The target is an FHA domain-containing protein from Bacillota.

Target sequence: MNLDDLESVITKFWEGIFRKGKRPIQPVEMARALVREMIVQRRVSVSRVYVPNIFEVSLSENDFQTSAPLHGALCEELAVYVKNKAREKEYTLIGRPTVSFIEDGSLELGDITIKSSFSAELPLEEQSEHIFREEPSDNTMIFDKKETQAVASGRSYRIAVVSGPDQGKSIFVQSNESYYIGRKSTNHLALTDINASREHVRLEKNGDLLQLIDMDSKNGTFVDGIRIEHYDLNIGDEFMIGENLFRVEGS

Starting minibinder sequence: MSIEEIKRRQRERRNQREFFRLGRRFRRKNGFAAFLYLYSQFQMVKRFGGLEAQAEFLELLEELLQ

Modelled complex:
């Protein structure tokens, strides 16, 4: 079974979960509508098929308010989904895909409308592929500072691997510092999982705030199944690196 | 925390353990990309589908592995 066959089966699962009739919009319905909009709005040039990269998802008042706590994470997941689908179809994204939600009181429960646009002018003939990642990257980490471990400022955390090849490993995050997780032995939590990058994530503690930051990892970092670049962790949250599932615990 | 919430959390943990058991079989058979996709889908099932949908999702995975 290849990945496309698997995706088809999972889509049917979701369709079986959702019955005919009015119900709140579901994430899989949003994902399908986005791909449909991307395909419909494609522009064929001599050498390439361009697709829009900016998507505005209009939801009913009820659906918008119900999903509001999840909009940040869901927008990131849907953007990744669109990117992956564009790659599968060999479409050219003119820029990084973005998804945003808009409340539209004229829509009924379960209805969705999508507007899309291009973030830049389409070349009439192919000029070049723009990689939207033209920002200078300063990933040089100065980690040579001695930490004082005597008194933790704010809440202390325990980050434990609860499932996966490195199950049972943990790290205490007590000082207001950066903590690294990855395959390299010099990480604060060293993983044996080959699907983790050498420096996969860092955790930054500032008082009660604990931030998870992906260090441009190969396979990504996932919170609640959604790929993230950064995320503010709370006690009870889980995240995945490679095949390892981590849990944030209070200490 | 109520007894009902404790039981709900216990059932979710059980379903999660079962997901990883089945998911690792998918990883061995179909590769890491398949595992990662299923993990993402299972998390969506947890978020939006509840305990019954989780059980149905796990039954589907088990059937696919037959």
């Amino acid at each position: 079974m290849n990945l496309d066959d698997l995706e088809s089966v999972i889509t049917k699962f979701w369709e079986g979960i959702f019955r005919k009739g009015k119900r709140p919009i579901q994430p899989v319905e949003m994902a399908r509508a986005l791909v449909r909009e991307m395909i419909v709005q494609r522009r064929v040039s001599v050498s390439r098929v361009y697709v829009p990269n900016i998507f505005e998802v209009s939801l009913s008042e009820n659906d918008f308010q119900t999903s509001a706590p999840l909009h940040g994470a869901l927008c990131e997941e849907l953007a990744v989904y669109v990117k992956n689908k564009a790659r599968e179809k060999e479409y050219t994204l003119i820029g990084r895909p973005t998804v945003s939600f808009i409340e539209d009181g004229s829509l009924e429960l379960g209805d969705i409308t999508i507007k899309s646009s291009f973030s830049a002018e389409l070349p009439l003939e192919e000029q070049s592929e723009h990689i939207f990642r033209e920002e200078p990257s300063d990933n040089t980490m100065i980690f040579d500072k001695k930490e004082t471990q005597a008194v933790a400022s704010g809440r202390s955390y325990r980050i434990a691997v609860v499932s996966g090849p490195d199950q049972g490993k943990s790290i205490f995050v007590q000082s207001n510092e950066s903590y690294y997780i990855g395959r390299k032995s010099t990480n604060h939590l060293a993983l044996t999982d080959i699907n983790a990058s050498r420096e996969h994530v860092r955790l930054e503690k500032n008082g009660d705030l604990l931030q998870l930051i992906d260090m441009d990892s190969k396979n990504g970092t996932f919170v609640d199944g959604i790929r993230i670049e950064h995320y503010d962790l709370n006690i009870g949250d889980e995240f995945m690196i490679g095949e390892n599932l981590f849990r944030v615990e209070g200490s | 925390m109520s007894i009902e919430e404790i039981k709900r959390r216990q059932r979710e943990r059980r379903n999660q353990r079962e997901f990883f058991r089945l998911g690792r079989r998918f990883r061995r058979k179909n590769g890491f990309a398949a595992f990662l996709y299923l993990y993402s889908q299972f998390q969506m099932v947890k978020r939006f589908g509840g305990l019954e949908a989780q059980a149905e999702f796990l039954e589907l995975l088990e059937e696919l592995l037959q």

All structures and binding effects described here were computed, and none was measured.

## Trial 1: F35R

Phe35, in the binder's second helix, rested against the target's Met240 and Glu243. The F35R variant was predicted to bind less tightly than the starting design, which remained the working design. No reliable bound structure emerged. Arginine might have paired with the glutamate, but it was probably a poor substitute for a nonpolar ring beside methionine.

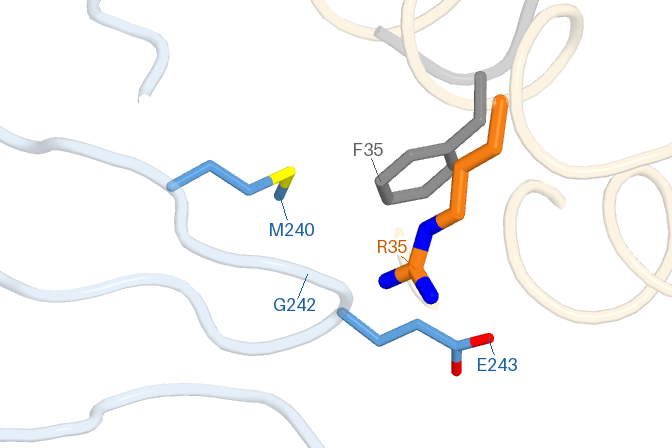
F35R is shown near the target's Met240, Gly242 and Glu243, with the old side chain gray, the new one orange and target residues blue. These views use one predicted model apiece and draw its polar contacts as dashes; some don't hold up in repeat predictions, and the text doesn't count them.

## Trial 2: K46S

Further along the second helix, the binder's Lys46 formed a salt bridge with the target's Glu238. Against K46S, the working design was predicted to be the better binder, and it was kept. The variant could not be placed on the target with confidence. Serine is short and uncharged, so losing the salt bridge was the likely cost.

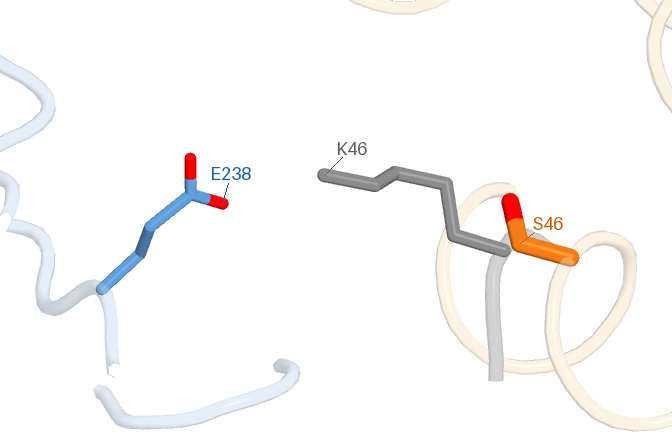
K46S is shown beside the target's Glu238.

## Trial 3: F20L, R27A, F32W and A33W

In the binder's first helix, Phe20 lay on the target's Ser163, Met240 and Leu245, and Arg27 formed a salt bridge with its Glu243. In the second, Phe32 met the target's Asn195, Asn219, Gly242 and Glu243, while Ala33 grazed its Leu3. With all four swaps, predicted binding went down, and they were dropped. The binding arrangement became uncertain. A smaller side chain at 20, the lost charge or crowding by the tryptophans could each have contributed.

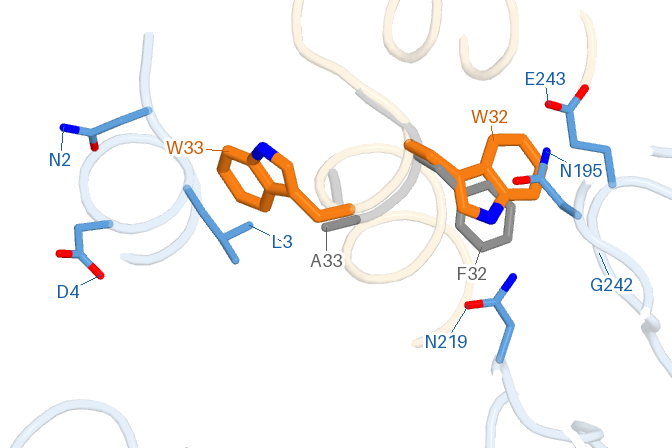
A33W and F32W are overlaid on the earlier design's pose, near the target's Leu3, Asn195, Asn219 and Glu243.

## Trial 4: F35Q

This swap put glutamine in place of the binder's ring over the target's Met240 and Glu243. The F35Q variant was predicted to hold the target less tightly than the working design and was set aside. Again there was no dependable bound structure. A charged and a neutral polar replacement had now both fallen short, suggesting that this spot favored a hydrophobic surface.

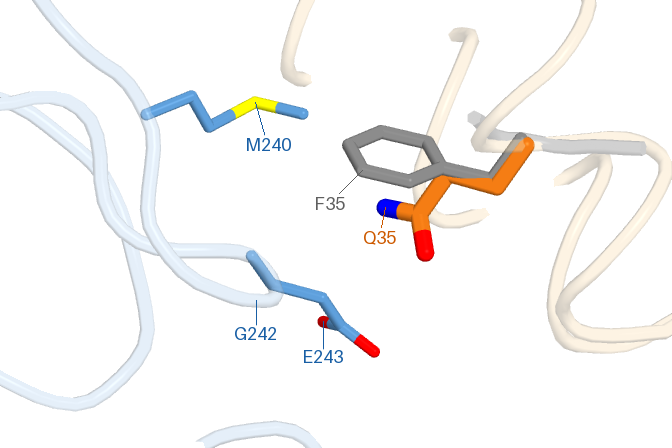
F35Q is overlaid on the earlier design's pose, beside the target's Met240, Gly242 and Glu243.

## Trial 5: L36Q

The binder's neighboring Leu36 leaned on the target's Phe222. With L36Q, the working design was roughly matched in predicted binding, and it stayed in place. Gln36 still touched that ring and added a hydrogen bond to the backbone of the target's Asn219. The bond may only have repaid the cost of taking a polar group out of water.

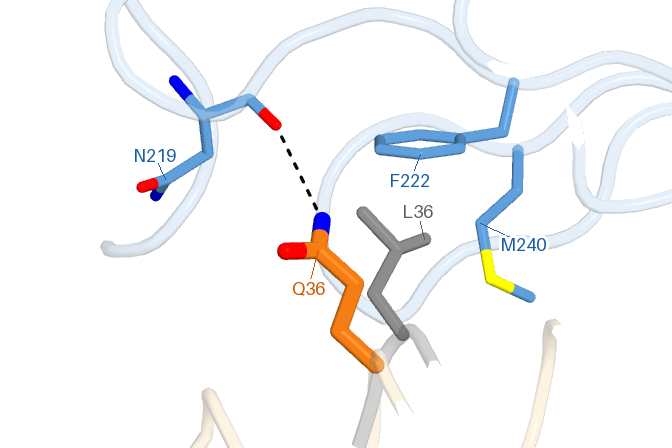
L36Q is shown with the target's Asn219, Phe222 and Met240.

## Trial 6: K46R

Here arginine replaced the binder lysine that paired with the target's Glu238. Predicted binding went up, and the K46R variant became the working design. Arg46 kept the salt bridge, although the binder's Arg47 lost its own with the target's Asp224. Arginine's broad, flat charged group may have met the glutamate with better geometry, but the contacts alone did not explain the gain.

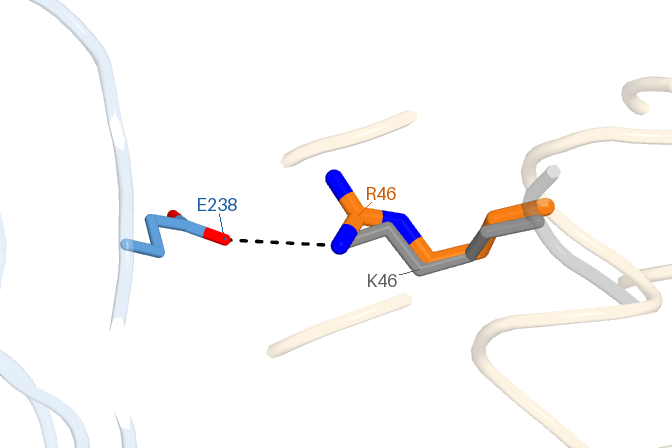
K46R is shown beside the target's Glu238.

## Trial 7: R27D, Y37F, S40I and A53I

The binder's Arg27 paired with the target's Glu243, Tyr37 lay along its Leu3, Leu6, Glu7 and Ile10, and Ser40 hydrogen-bonded to its Gly225 backbone. Ala53, in the binder's third helix, brushed the target's Phe13 and Ile17. This variant was predicted to bind far less tightly than the working design and was discarded.

Phe37 kept the old contacts, both it and Ile40 reached the target's Pro27, and Ile53 settled against the target's Phe13 and Ile17. However, Asp27 had no stable partner, and the bond from position 40 was gone. Reversing a charge near a glutamate and removing a backbone bond were plausible costs, though neither was tested alone.

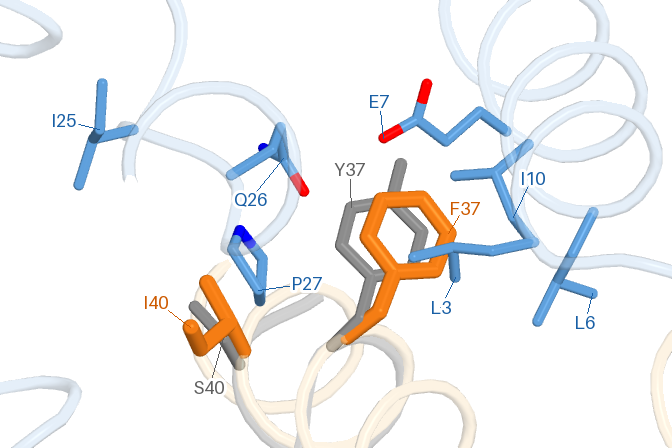
Y37F and S40I are shown near the target's Leu6, Ile10 and Pro27, with the old binder overlaid on the new pose.

## Trial 8: R13E, Q16M, F26L and L36V

The binder's Arg13 sat near the target's like-charged Arg247, while Gln16 hydrogen-bonded to its Glu238 and touched its Leu245. Phe26 and Leu36 rested on the target's Leu6 and Phe222, respectively. Against these swaps, the working design was predicted to be much the better binder and was retained.

Glu13 hardly reached the target's arginine, so the opposite charge formed no salt bridge. Met16 kept the leucine contact without the hydrogen bond, Leu26 lost steady contact, and Val36 stayed on the target's Phe222. The losses at 16 and 26 may have outweighed any relief from repulsion.

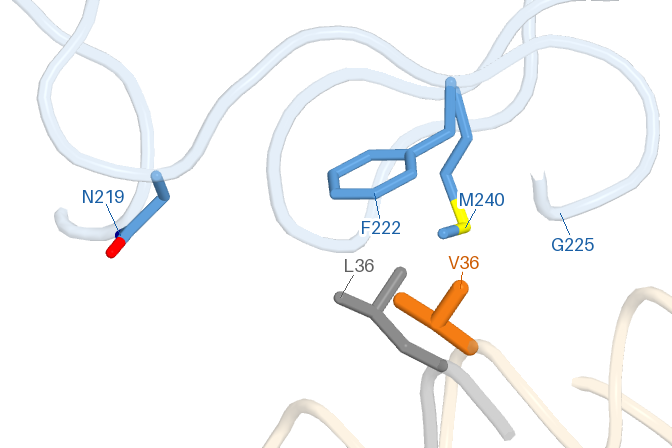
L36V is shown with the target's Asn219, Phe222, Gly225 and Met240.

## Trial 9: R46H

The binder's Arg46 held the salt bridge to the target's Glu238. With R46H, predicted binding fell, so arginine stayed. His46 made no lasting contact with the target. Histidine is shorter and mostly uncharged at neutral pH. Together with the serine result, this suggested that the position needed both reach and positive charge.

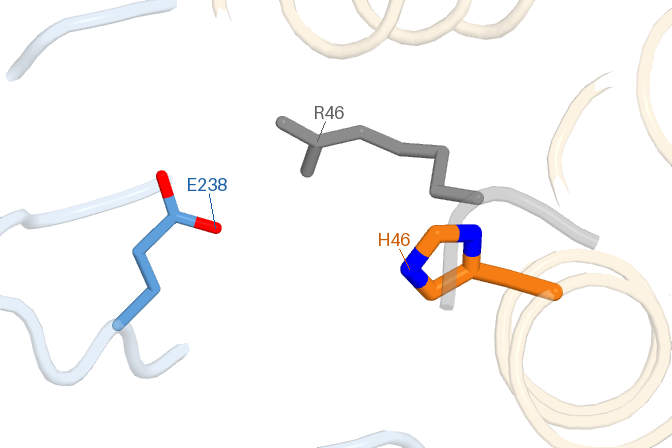
R46H is shown with the target's Glu238.

## Trial 10: L60Y

Leu60, in the binder's third helix, nestled against the target's Val9 and Phe13. The L60Y variant was predicted to bind less tightly than the working design and was not kept. Tyr60 retained both neighbors and hydrogen-bonded to the backbone of that valine, but the binder's Ser40 lost its bond to the target's Gly225. The larger ring may have nudged the binder, gaining a bond in one place at the expense of another.

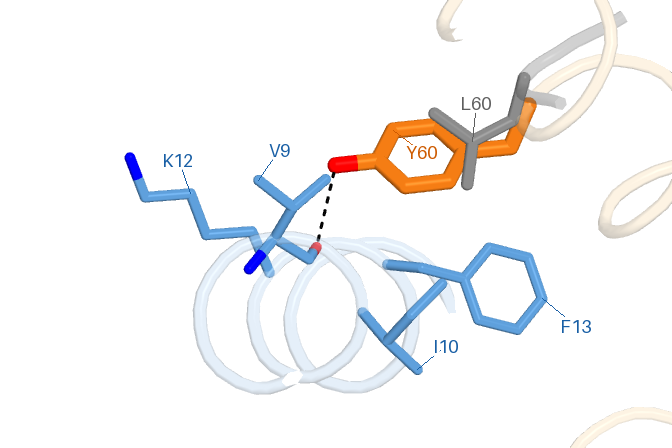
L60Y is shown with the target's Val9, Ile10, Lys12 and Phe13.

## Trial 11: Q16Y

The binder's Gln16 hydrogen-bonded to the target's Glu238 and lay against its Leu245. Compared with Q16Y, the working design was predicted to be the far stronger binder, and it stood. Tyr16 found no stable contact, and the binder's Phe20 and Arg27 lost packing against the target's Ser163 and Glu243, respectively. The rigid ring probably could not fit where the slender amide had, unsettling the first helix.

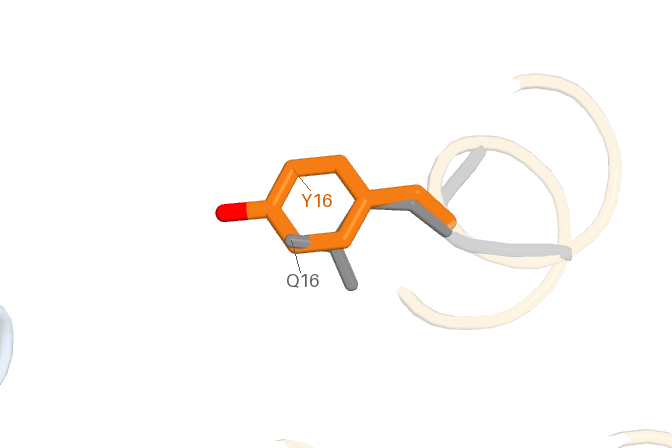
Q16Y is shown with the old binder overlaid on the new pose and no target residue close enough to draw.

## Trial 12: S40Q

The binder's Ser40 hydrogen-bonded to the backbone of Gly225, in a target loop. With S40Q, predicted binding rose sharply, and this variant became the working design. Gln40 kept the bond and also packed against the glycine. Elsewhere, the binder's Gln41 gained a hydrogen bond to the target's Gln26, while Met44 left the target's Pro27. Glycine leaves its backbone exposed, and the longer glutamine probably covered that surface while still satisfying it with a polar partner.

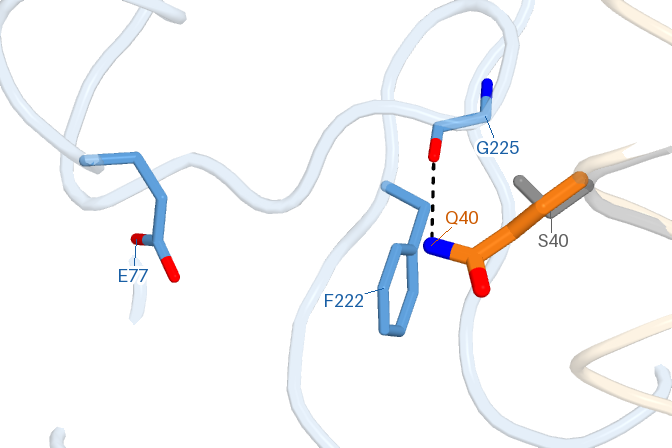
S40Q is shown with the target's Glu77, Phe222 and Gly225.

## Trial 13: R13Y, A33L, V45T and E56S

The binder's Arg13 touched the target's Arg247, and Ala33 skimmed its Leu3. Val45 sat against the target's Phe13 and Trp14, while Glu56 only brushed its Phe13 and Ile17. The combined variant was predicted to bind far less tightly than the working design and was dropped.

Tyr13 and Leu33 made only glancing contact, Thr45 kept both aromatic neighbors, and Ser56 touched the target's Phe13. The binder's unchanged Tyr39 lost its hold on the target's Phe222 and Gly225 backbone, and Gln41 lost its bond to the target's Gln26. Threonine's hydroxyl may have suited the aromatic patch poorly, but no single swap could be blamed.

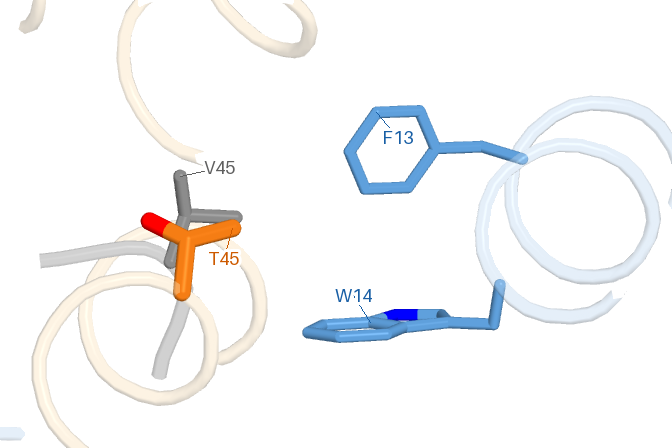
V45T is shown against the target's Phe13 and Trp14.

## Trial 14: E12S, F32Y, Y37F and F48N

The binder's Glu12 had no steady target contact. Phe32 met the target's Asn195, Asn219, Gly242 and Glu243, Tyr37 lay on its helix from Leu3 to Ile10, and Phe48 touched its Pro24, Asp63 and Thr66. With these swaps, the working design was outperformed in predicted binding, and all four were carried forward.

Ser12 stayed clear of the target, while Tyr32 and Phe37 kept their predecessors' contacts. Tyr32 added a hydrogen bond to the target's Gly242 backbone, and Asn48 bonded to its Thr66 while still touching its Pro24. Polar groups seemed better matched to polar surroundings, though the credit belonged to the set. Y37F had also appeared in trial 7, so its own effect remained unknown.

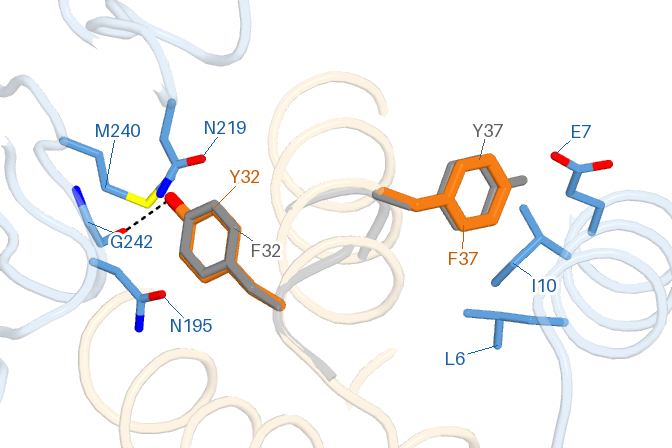
F32Y and Y37F are shown near the target's Leu6, Ile10, Asn195, Asn219 and Gly242.

## Trial 15: F26L, A33L, Y39R and Q40F

The binder's Phe26 rested on the target's Leu6, and Ala33 grazed its Leu3. Tyr39 covered the target's Phe222, Gly225 and Met240 and, like Gln40, hydrogen-bonded to that glycine's backbone. With these swaps, predicted binding dropped steeply, and none was kept. No trustworthy bound structure remained. Placing a charge on a hydrophobic patch and removing the amide at 40 were likely liabilities, although they could not be separated from the other changes.

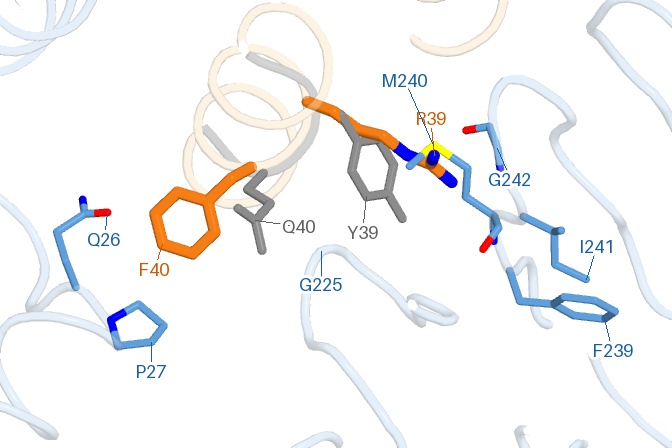
Q40F and Y39R are overlaid on the earlier design's pose, near the target's Pro27, Gly225 and Met240.

## Trial 16: V45I

The binder's Val45 sat against the target's Phe13 and Trp14. The V45I variant was predicted to bind about as tightly as the working design, so valine stayed. Ile45 touched the same rings, while small gains and losses of contact appeared elsewhere. The patch apparently had room for an extra methyl group without rewarding it.

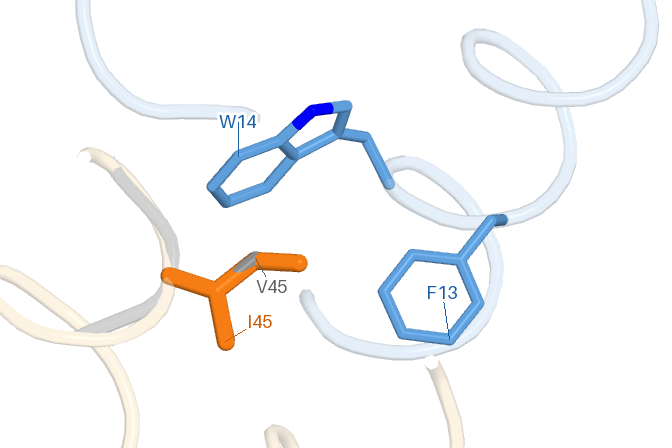
V45I is shown against the target's Phe13 and Trp14.

## The resulting design

The best design came from trial 14 and carried E12S, F32Y, Y37F, S40Q, K46R and F48N. It was predicted to bind far more tightly than the starting design, with a confidently modelled interface.

Final sequence: MSIEEIKRRQRSRRNQREFFRLGRRFRRKNGYAAFLFLYQQFQMVRRNGGLEAQAEFLELLEELLQ

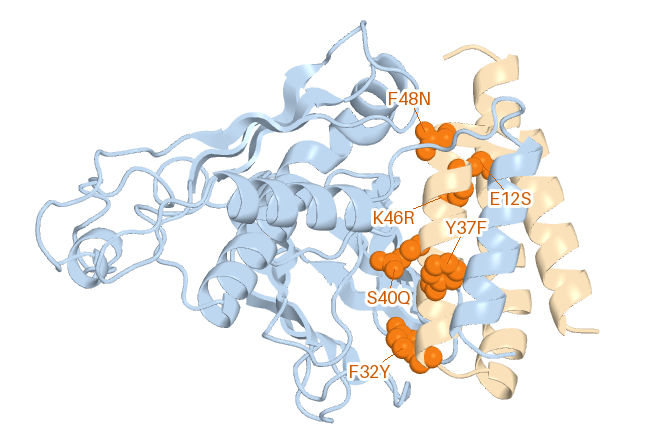
The final complex is shown with the target pale blue, the binder pale orange and the side chains that differ from the start as orange spheres.

## What this target wants

The predictions favored a binder that spanned two target surfaces. On the helical one, the target's Leu6, Val9, Ile10, Phe13 and Trp14 were covered by hydrophobic binder residues at 37, 38, 44, 45, 57 and 60. Valine or isoleucine served at 45, and leucine was preferred to tyrosine at 60. On the strands and loops, binder rings at 20, 35 and 39 gathered around the target's Met240, and leucine or glutamine suited position 36.

The clearest predicted gains came from binder Gln40 against the target's Gly225 backbone and Arg46 paired with its Glu238. Gln16 was also worth keeping beside that glutamate. Tyr32 and Asn48 were supported only as part of a group, and Arg27 kept its salt bridge to the target's Glu243 but was never changed alone.

The predictions argued against polar or charged replacements at binder position 35, short or uncharged side chains at 46, and tyrosine at 16. A new hydrogen bond was not enough by itself, and seemed most useful when the surrounding packing and existing bonds survived.